# A minibinder against a Myxococcota helix-turn-helix transcriptional regulator

The binder covers a surface of short helices and a long loop, where arginines lie among exposed aliphatic and aromatic side chains. This surface belongs to a helix-turn-helix transcriptional regulator from Myxococcota, possibly one domain of the full protein. Every structure and effect here is predicted; none comes from measurement.

Target: MSDGTMNENEVAQEIGKRIRQWRMNTPPPKTRRKRQNETGWRPHMTIEELAKATGLTVTTVNKLELGYKAPRIESLLLLSQAFGCDPSELLPKTKHRNSGKSELLNELAAAAGQLGAKQLRELIKQARGMEPG

Starting binder: SEEERRRAEEFVRELELRYEGAKDDPVKLHLVLEEMADKAMESGSRRIREDFLRLAERYKKENPKFAEIIEEHIRHMREFIRSQ

The predicted pose of the binder on its target:
């Protein structure tokens, strides 16, 4: 493997692989669920179902999975919403010098996710009042 | 049963026809294999799911240019069958 740097094509291919992985692990829409005793049940969204859920075309979803194009930011957000995941789950992992800060930010996000809107606004106000490091 | 045999024969004919039209275009190939795999899963038929694998394995051998695309569909169907 090279120095770990990915070119544009490799980035698109990794994103496409992750899109497919998430689609294969995301249940069909509720309107397509079958009773548990039926043998014809499919455990994942189809390409067509994902296209409908995101407003993307079938051709676009198909090309994204193949890595022939990278998604626009809007598409990435719509895909992550359809999967119920953070948009970062669809991107290659990056190595960066601030990994310790990244871990702390992840912990903060997880803790904040348990708060209601009022508590979140107060937390944001407190953070804004602190001096930058 | 005769109905099961008829459904399986129709599935195989459809897959063969659609594959022949798609085998040289990776965009079409991915979609055809995806849709036929979905149909096989939804059929409720072990025979149809195994027919998908048999044909896809043959296509992988015959189509080295796009074998990686085909192999991914084979892997997924195998995992699905094992989970049943």
């Amino acid at each position: 493997m090279s120095d770990g740097t990915m070119n544009e094509n490799e980035v698109a291919q990794e994103i496409g692989k992750r899109i497919r992985q998430w689609r294969m692990n995301t249940p069909p829409p509720k309107t397509r669920r079958k009773r548990q005793n039926e043998t014809g049940w499919r455990p994942h969204m189809t390409i067509e179902e994902l296209a409908k859920a995101t407003g993307l075309t079938v051709t676009t979803v198909n090309k994204l999975e193949l890595g022939y194009k990278a998604p626009r930011i809007e598409s990435l957000l719509l895909l992550s919403q359809a999967f119920g995941c953070d948009p970062s789950e669809l991107l290659p992992k990056t190595k960066h010098r601030n990994s310790g800060k990244s871990e702390l930010l992840n912990e903060l996000a997880a803790a904040a996710g348990q708060l209601g809107a009022k508590q979140l606004r107060e937390l944001i106000k407190q953070a804004r009042g602190m001096e930058p490091g | 049963s005769e109905e099961e045999r008829r459904r399986a024969e129709e599935f195989v004919r459809e897959l063969e026809l659609r594959y022949e039209g798609a085998k040289d275009d990776p965009v079409k190939l991915h979609l055809v294999l995806e849709e036929m795999a979905d149909k096989a899963m939804e059929s409720g038929s072990r025979r149809i799911r195994e027919d998908f694998l048999r044909l896809a394995e043959r296509y992988k051998k015959e189509n080295p240019k796009f074998a990686e695309i085909i192999e991914e569909h084979i892997r997924h169907m195998r995992e699905f069958i094992r989970s049943q």

The 84-residue binder meets the target through its second and fourth helices. Each mutant is compared with the parent sequence, meaning the best design so far.

## The polar face of helix 2 and its neighbours

How does Glu34→Lys affect binding? Predicted binding suffers greatly. The binder's Glu34 forms salt bridges with the target's Arg20 and Arg23 and rests against its Ile47. With lysine, no reliable complex emerges, probably because a positive charge now faces two arginines.

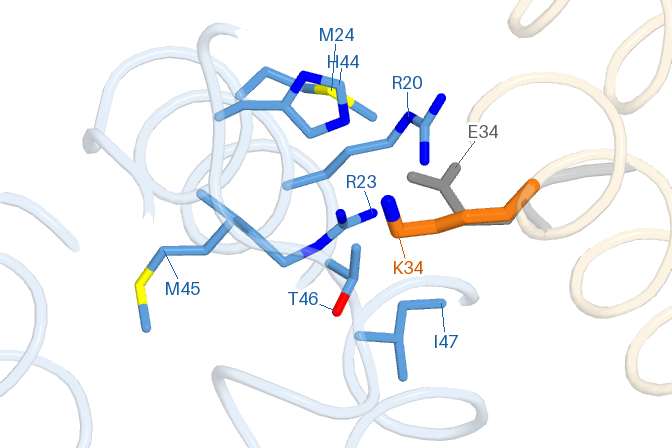
Glu34→Lys is overlaid on the parent's pose near target Arg20, Arg23 and Ile47, with the old side chain gray, the new one orange and target residues blue. These views use one predicted model apiece and draw its polar contacts as dashes; the text goes by what most predictions agree on, which may be fewer bonds.

Is binding tighter or looser after Glu42→Arg + Arg49→Met + His73→Gln? Much looser, by prediction. In the parent, binder Glu42 pairs with target Arg42, while Arg49 on helix 3 and His73 on helix 4 only graze target Thr39 and Arg20, respectively. The mutant has no convincing placement. Charge reversal is a plausible cause, but the three effects cannot be separated.

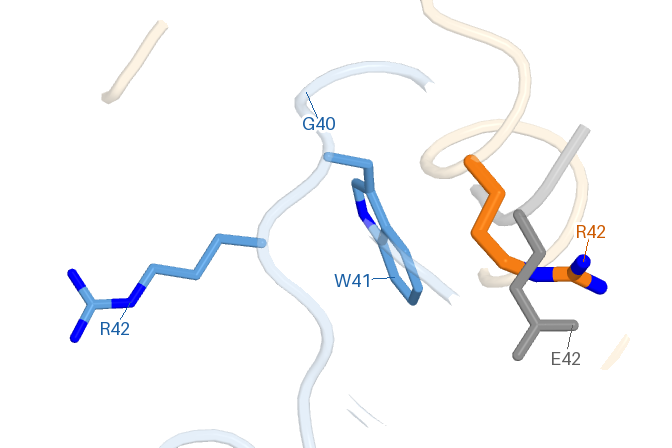
Glu42→Arg is shown beside target Gly40, Trp41 and Arg42.

Which way does His30→Asp + Glu42→Arg + His76→Arg shift affinity? Downward; a steep drop is expected. Binder His30 hydrogen-bonds to target Glu65 and touches Leu66, and binder His76 lies on target Met24. Aspartate near that glutamate and arginines near a basic surface could all be repelled, though the mutant gives no dependable structure to check.

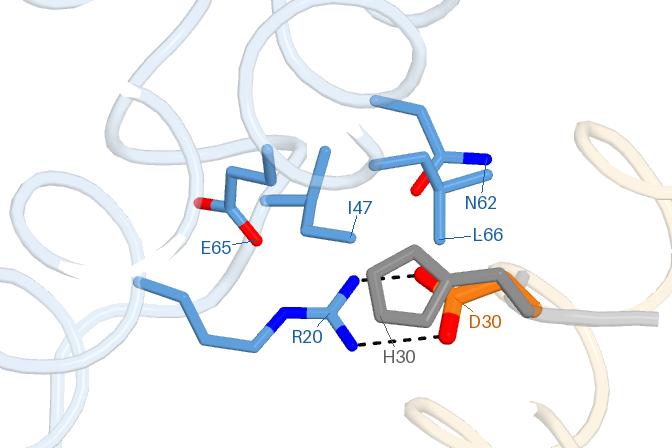
His30→Asp appears with target Arg20, Glu65 and Leu66.

Does Glu42→Ser hurt or help binding? It hurts, according to the prediction. The serine touches target Trp41 but cannot replace the salt bridge to target Arg42, and the binder's Asp38, Met41 and Phe80 each lose a loop contact. An acid here seems to help hold the target's loop.

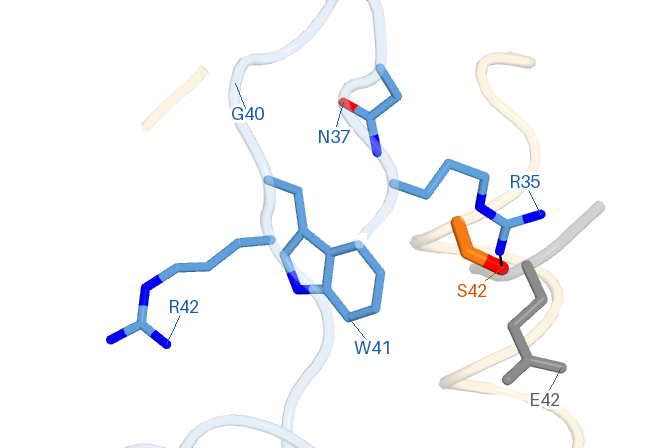
Glu42→Ser is drawn with target Arg35, Trp41 and Arg42.

## The N-terminal end of helix 2

Is Val27→Arg a stronger or weaker binder than the parent sequence? Weaker, as modelled. Binder Val27 nestles against the target's Lys63, Leu66 and Tyr68. Arginine keeps the backbone hydrogen bond to target Asn62, but the binder shifts and this position loses Leu66 and Tyr68. Its charge also sits near Lys63, which probably adds a penalty.

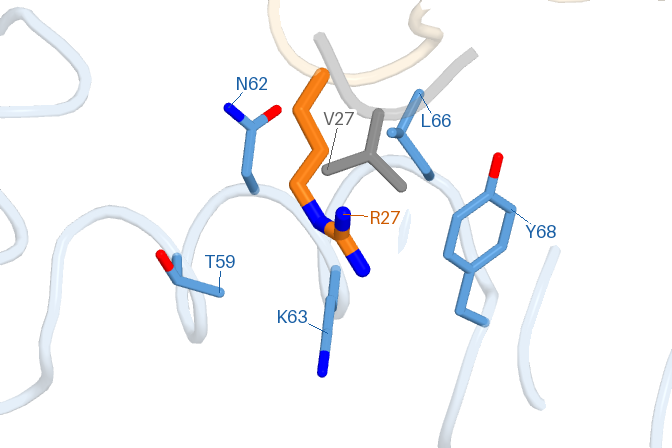
Val27→Arg is shown among target Asn62, Lys63, Leu66 and Tyr68.

Does Leu31→Arg tend to improve or spoil binding? It is predicted to spoil it. A nonpolar contact with target Val58 gives way to a salt bridge with target Glu48, while binder Val27 loses its hydrogen bond to target Asn62 and its contact with Tyr68. The new ion pair apparently fails to repay those losses.

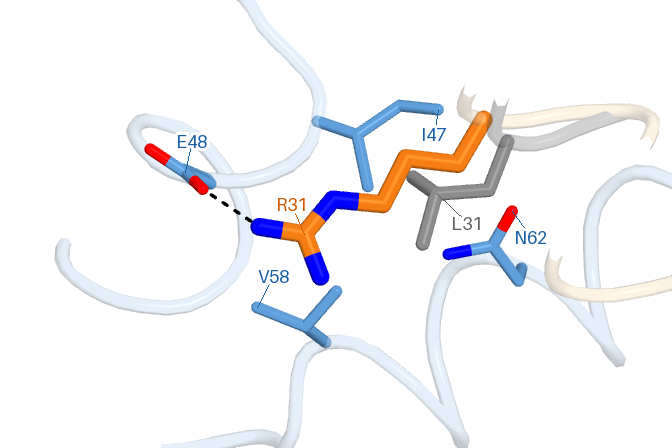
Leu31→Arg appears beside target Ile47, Glu48 and Val58.

What is the effect of Val27→Lys? It is strongly unfavourable for computed binding. No trustworthy arrangement replaces the one in which valine met target Lys63, Leu66 and Tyr68. As with arginine, a long cation seems ill suited to a hydrophobic patch bordered by lysine.

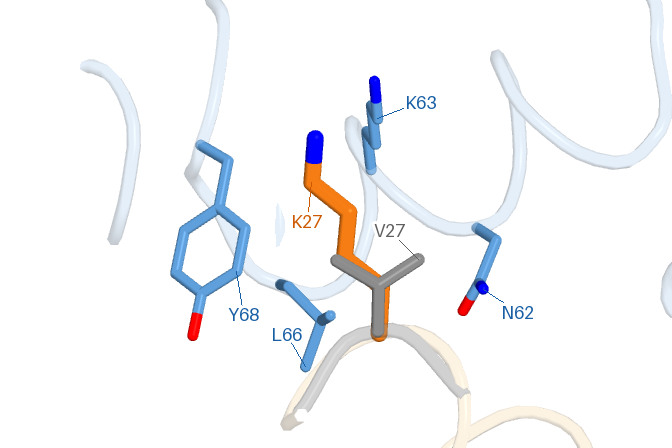
Val27→Lys is overlaid on the parent's pose by target Lys63, Leu66 and Tyr68.

## Facing the target's long loop

Does Asp38→Tyr make binding tighter or looser? Tighter, by prediction, and Tyr38 joins the parent sequence. The aspartate hydrogen-bonds to target His44 and touches Arg42 and Thr46. Tyrosine spreads across the target's Arg32, Trp41, His44 and Thr46, hydrogen-bonding to Arg32 and the His44 backbone. A broad ring with a polar tip probably fills this space better.

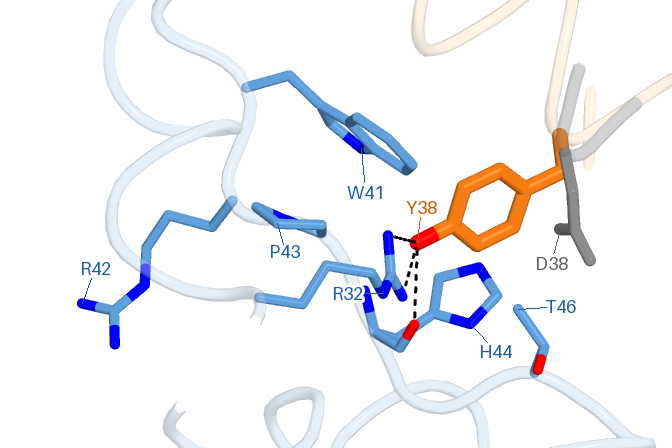
Asp38→Tyr is drawn with target Arg32, Trp41, His44 and Thr46.

In which direction does Glu42→Arg alone move affinity? Predicted affinity falls sharply. In the new parent, binder Glu42 hydrogen-bonds to target Gln36 and leans on Trp41; with arginine, the binder cannot be placed reliably. This mutation is thus damaging by itself, presumably because the loop is already rich in positive charge.

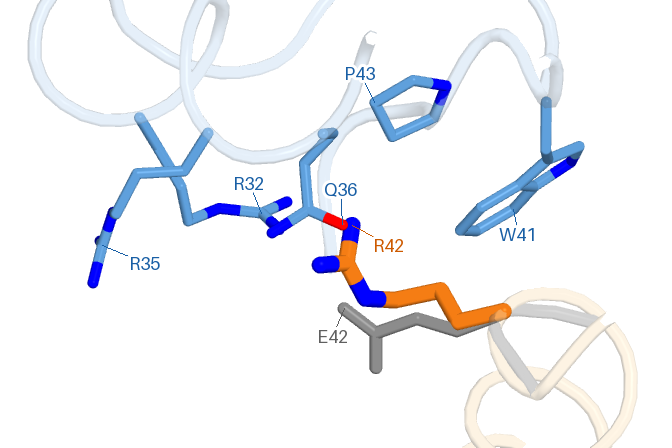
Glu42→Arg is overlaid on the parent's pose near target Arg32, Gln36 and Trp41.

Would Tyr38→Gln hurt or help? Modelled binding suffers badly. Of the tyrosine's target contacts, glutamine keeps only Trp41, and both hydrogen bonds vanish. A new salt bridge between binder Glu42 and target Arg32 does not compensate, suggesting that a flexible amide cannot stand in for the ring.

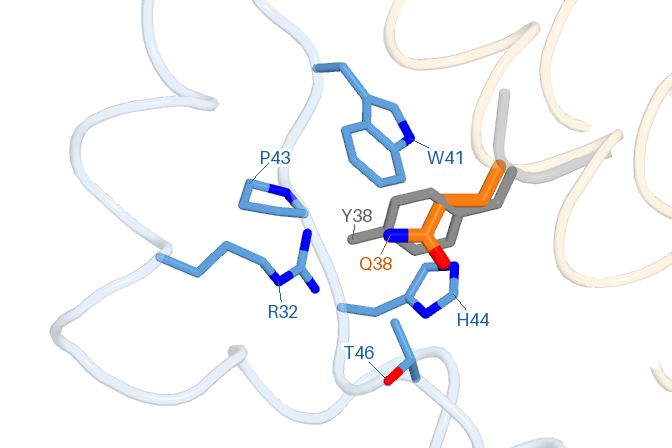
Tyr38→Gln appears with target Arg32, Trp41 and His44.

## Across helices 2 and 4

Does Val27→Trp give a stronger or weaker binder? A far weaker one is expected. Valine contacts target Asn62, Lys63 and Tyr68, whereas tryptophan ends up against target Arg32 and Thr39 in a displaced complex. The binder's His30, Leu31 and Tyr38 all lose contacts. The indole is probably too bulky for the original patch.

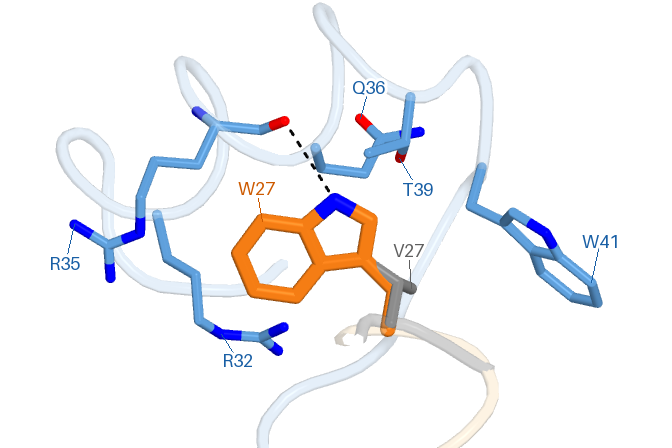
Val27→Trp is shown near target Arg32 and Thr39, with the old binder laid onto the new pose.

Does His30→Asn + Tyr38→Asp + His73→Phe improve or spoil binding? It spoils predicted binding. Binder Asn30 trades the hydrogen bond to target Glu65 for bonds to Arg20 and Asn62. Binder Asp38 gives up target Arg32 and Thr46, and Phe73 loses the histidine's hydrogen bond to target Arg20. Removing the tyrosine likely contributes, although the shares are unknown.

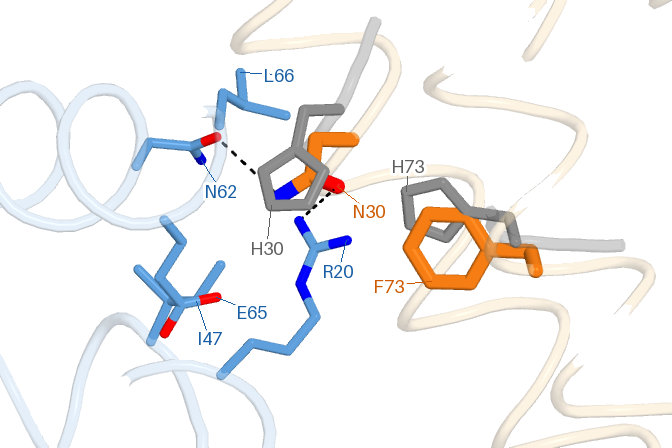
His30→Asn + His73→Phe are drawn with target Arg20, Asn62 and Glu65.

How does binding respond to Glu34→Asp? Favourably; computed binding improves, and Asp34 is carried forward. The shorter acid retains the salt bridges to target Arg20 and Arg23 and still touches Ile47. Binder Glu35 also comes near the like-charged target Glu48, so the contacts do not explain the gain.

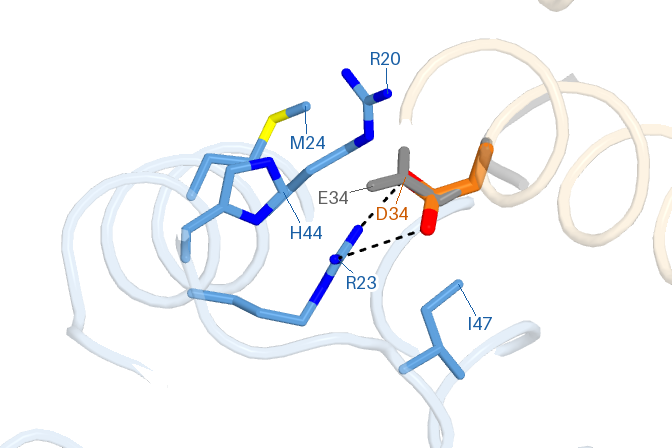
Glu34→Asp appears beside target Arg20, Arg23 and Ile47.

Is binding tighter or looser with His30→Asn alone? Looser, as modelled. Asparagine hydrogen-bonds to target Asn62 and still touches Leu66, but lacks the histidine's bond to Glu65 and its contact with Arg20. The imidazole seems better able to span these target residues.

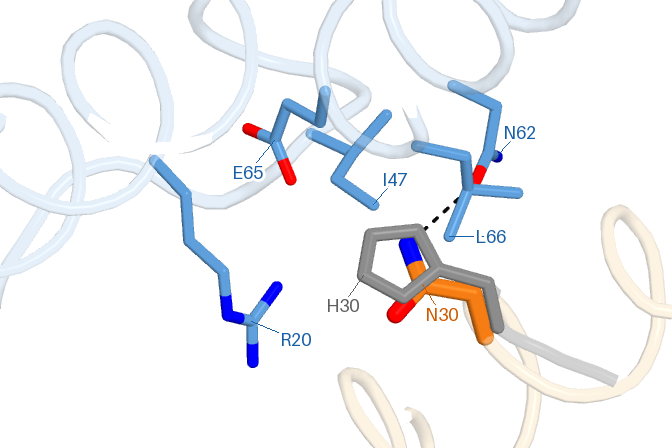
His30→Asn is shown with target Arg20, Asn62, Glu65 and Leu66.

Which way does Met41→Arg shift affinity? Neither way; predicted affinity is about the same, and the parent keeps methionine. Both side chains rest on target Trp41. Arginine adds a hydrogen bond to target His44, but an extra bond need not bring a net gain.

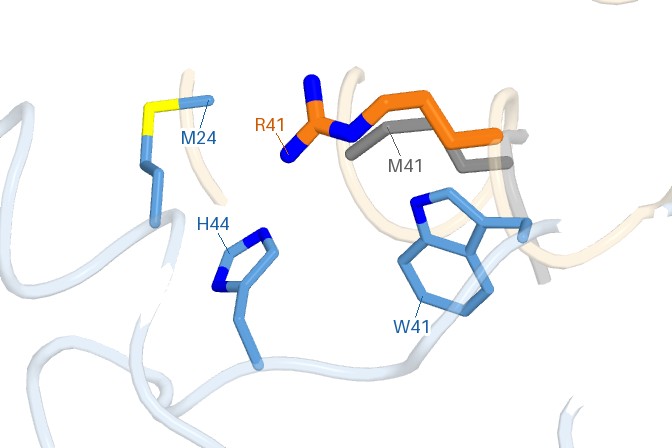
Met41→Arg is drawn near target Met24, Trp41 and His44.

Does Val27→Leu + Met41→Lys + His76→Tyr hurt or help binding? It is predicted to help, and all three mutations enter the parent sequence. Leucine keeps valine's contacts and adds target Leu66 and a backbone hydrogen bond to Asn62. Lysine leaves target Trp41 for Pro43 and His44, hydrogen-bonding to the latter. Tyrosine stays on target Met24 and also bonds to Arg20.

The binder shifts as well: its Asp34 gains hydrogen bonds to target His44 and the Ile47 backbone, while its Tyr38 loses the bond to target Arg32 and the contact with Trp41. No single mutation can take the credit.

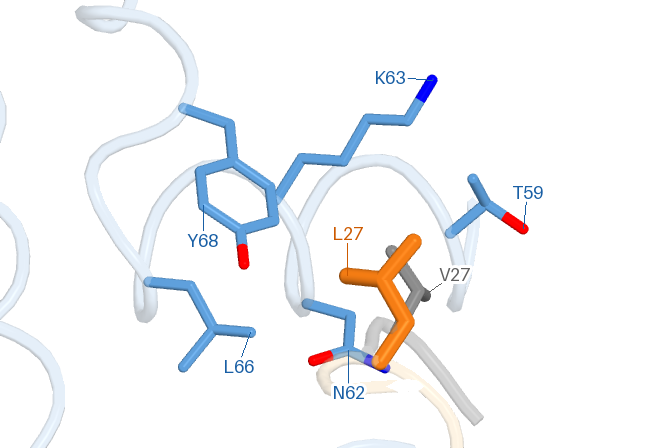
Val27→Leu appears among target Asn62, Lys63, Leu66 and Tyr68.

Is Asp34→Met + Tyr76→Leu + Ser83→Trp stronger or weaker than the parent sequence? Far weaker, by prediction, with no credible complex. Methionine cannot reproduce the aspartate's salt bridge to target Arg23, and leucine cannot hydrogen-bond to target Arg20. Tryptophan adds bulk where serine only brushes target Arg32 and Arg33. Losing the acid is a likely cause, though it is not isolated here.

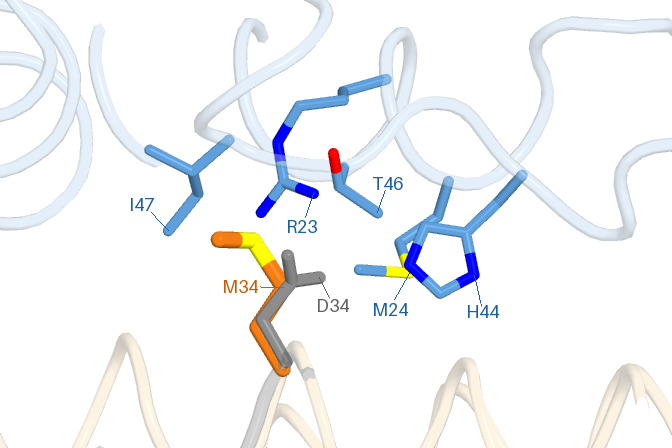
Asp34→Met is overlaid on the parent's pose near target Arg23, His44 and Ile47.

## The whole interface

The best design carries Val27→Leu + Glu34→Asp + Asp38→Tyr + Met41→Lys + His76→Tyr. It is predicted to bind far better than the starting binder, with a confidently modelled interface.

Final binder: SEEERRRAEEFVRELELRYEGAKDDPLKLHLVLDEMAYKAKESGSRRIREDFLRLAERYKKENPKFAEIIEEHIRYMREFIRSQ

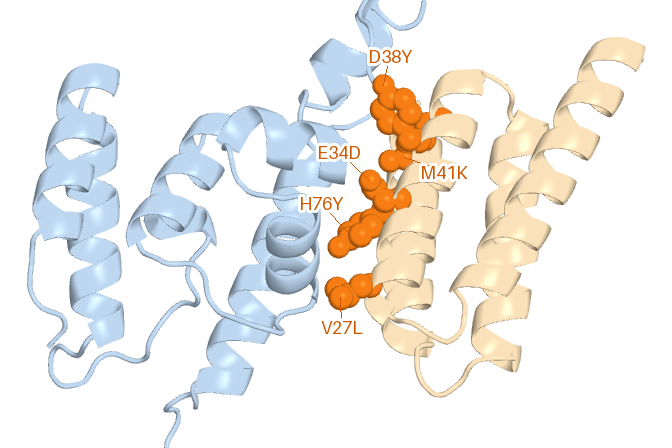
The final complex shows the target in pale blue and the binder in pale orange, with side chains that differ from the start as orange spheres.

The predictions favour an interface carried mainly by binder helix 2. Position 27 suits a moderately sized aliphatic side chain against target Leu66 and Tyr68, position 30 a histidine reaching target Glu65, and position 31 a leucine on target Ile47 and Val58. They also favour an acid at 34, preferably aspartate, facing target Arg23, and a tyrosine at 38 along the loop. Glutamate fares best of the residues tried at 42. Binder Leu27, Lys41 and, on helix 4, Tyr76 are supported only as a set.

The predictions disfavour positive charge at binder positions 27, 31, 34 and 42, although 41 tolerates it. They also argue against tryptophan at 27 and against exchanging the rings at 30 and 38 for amides.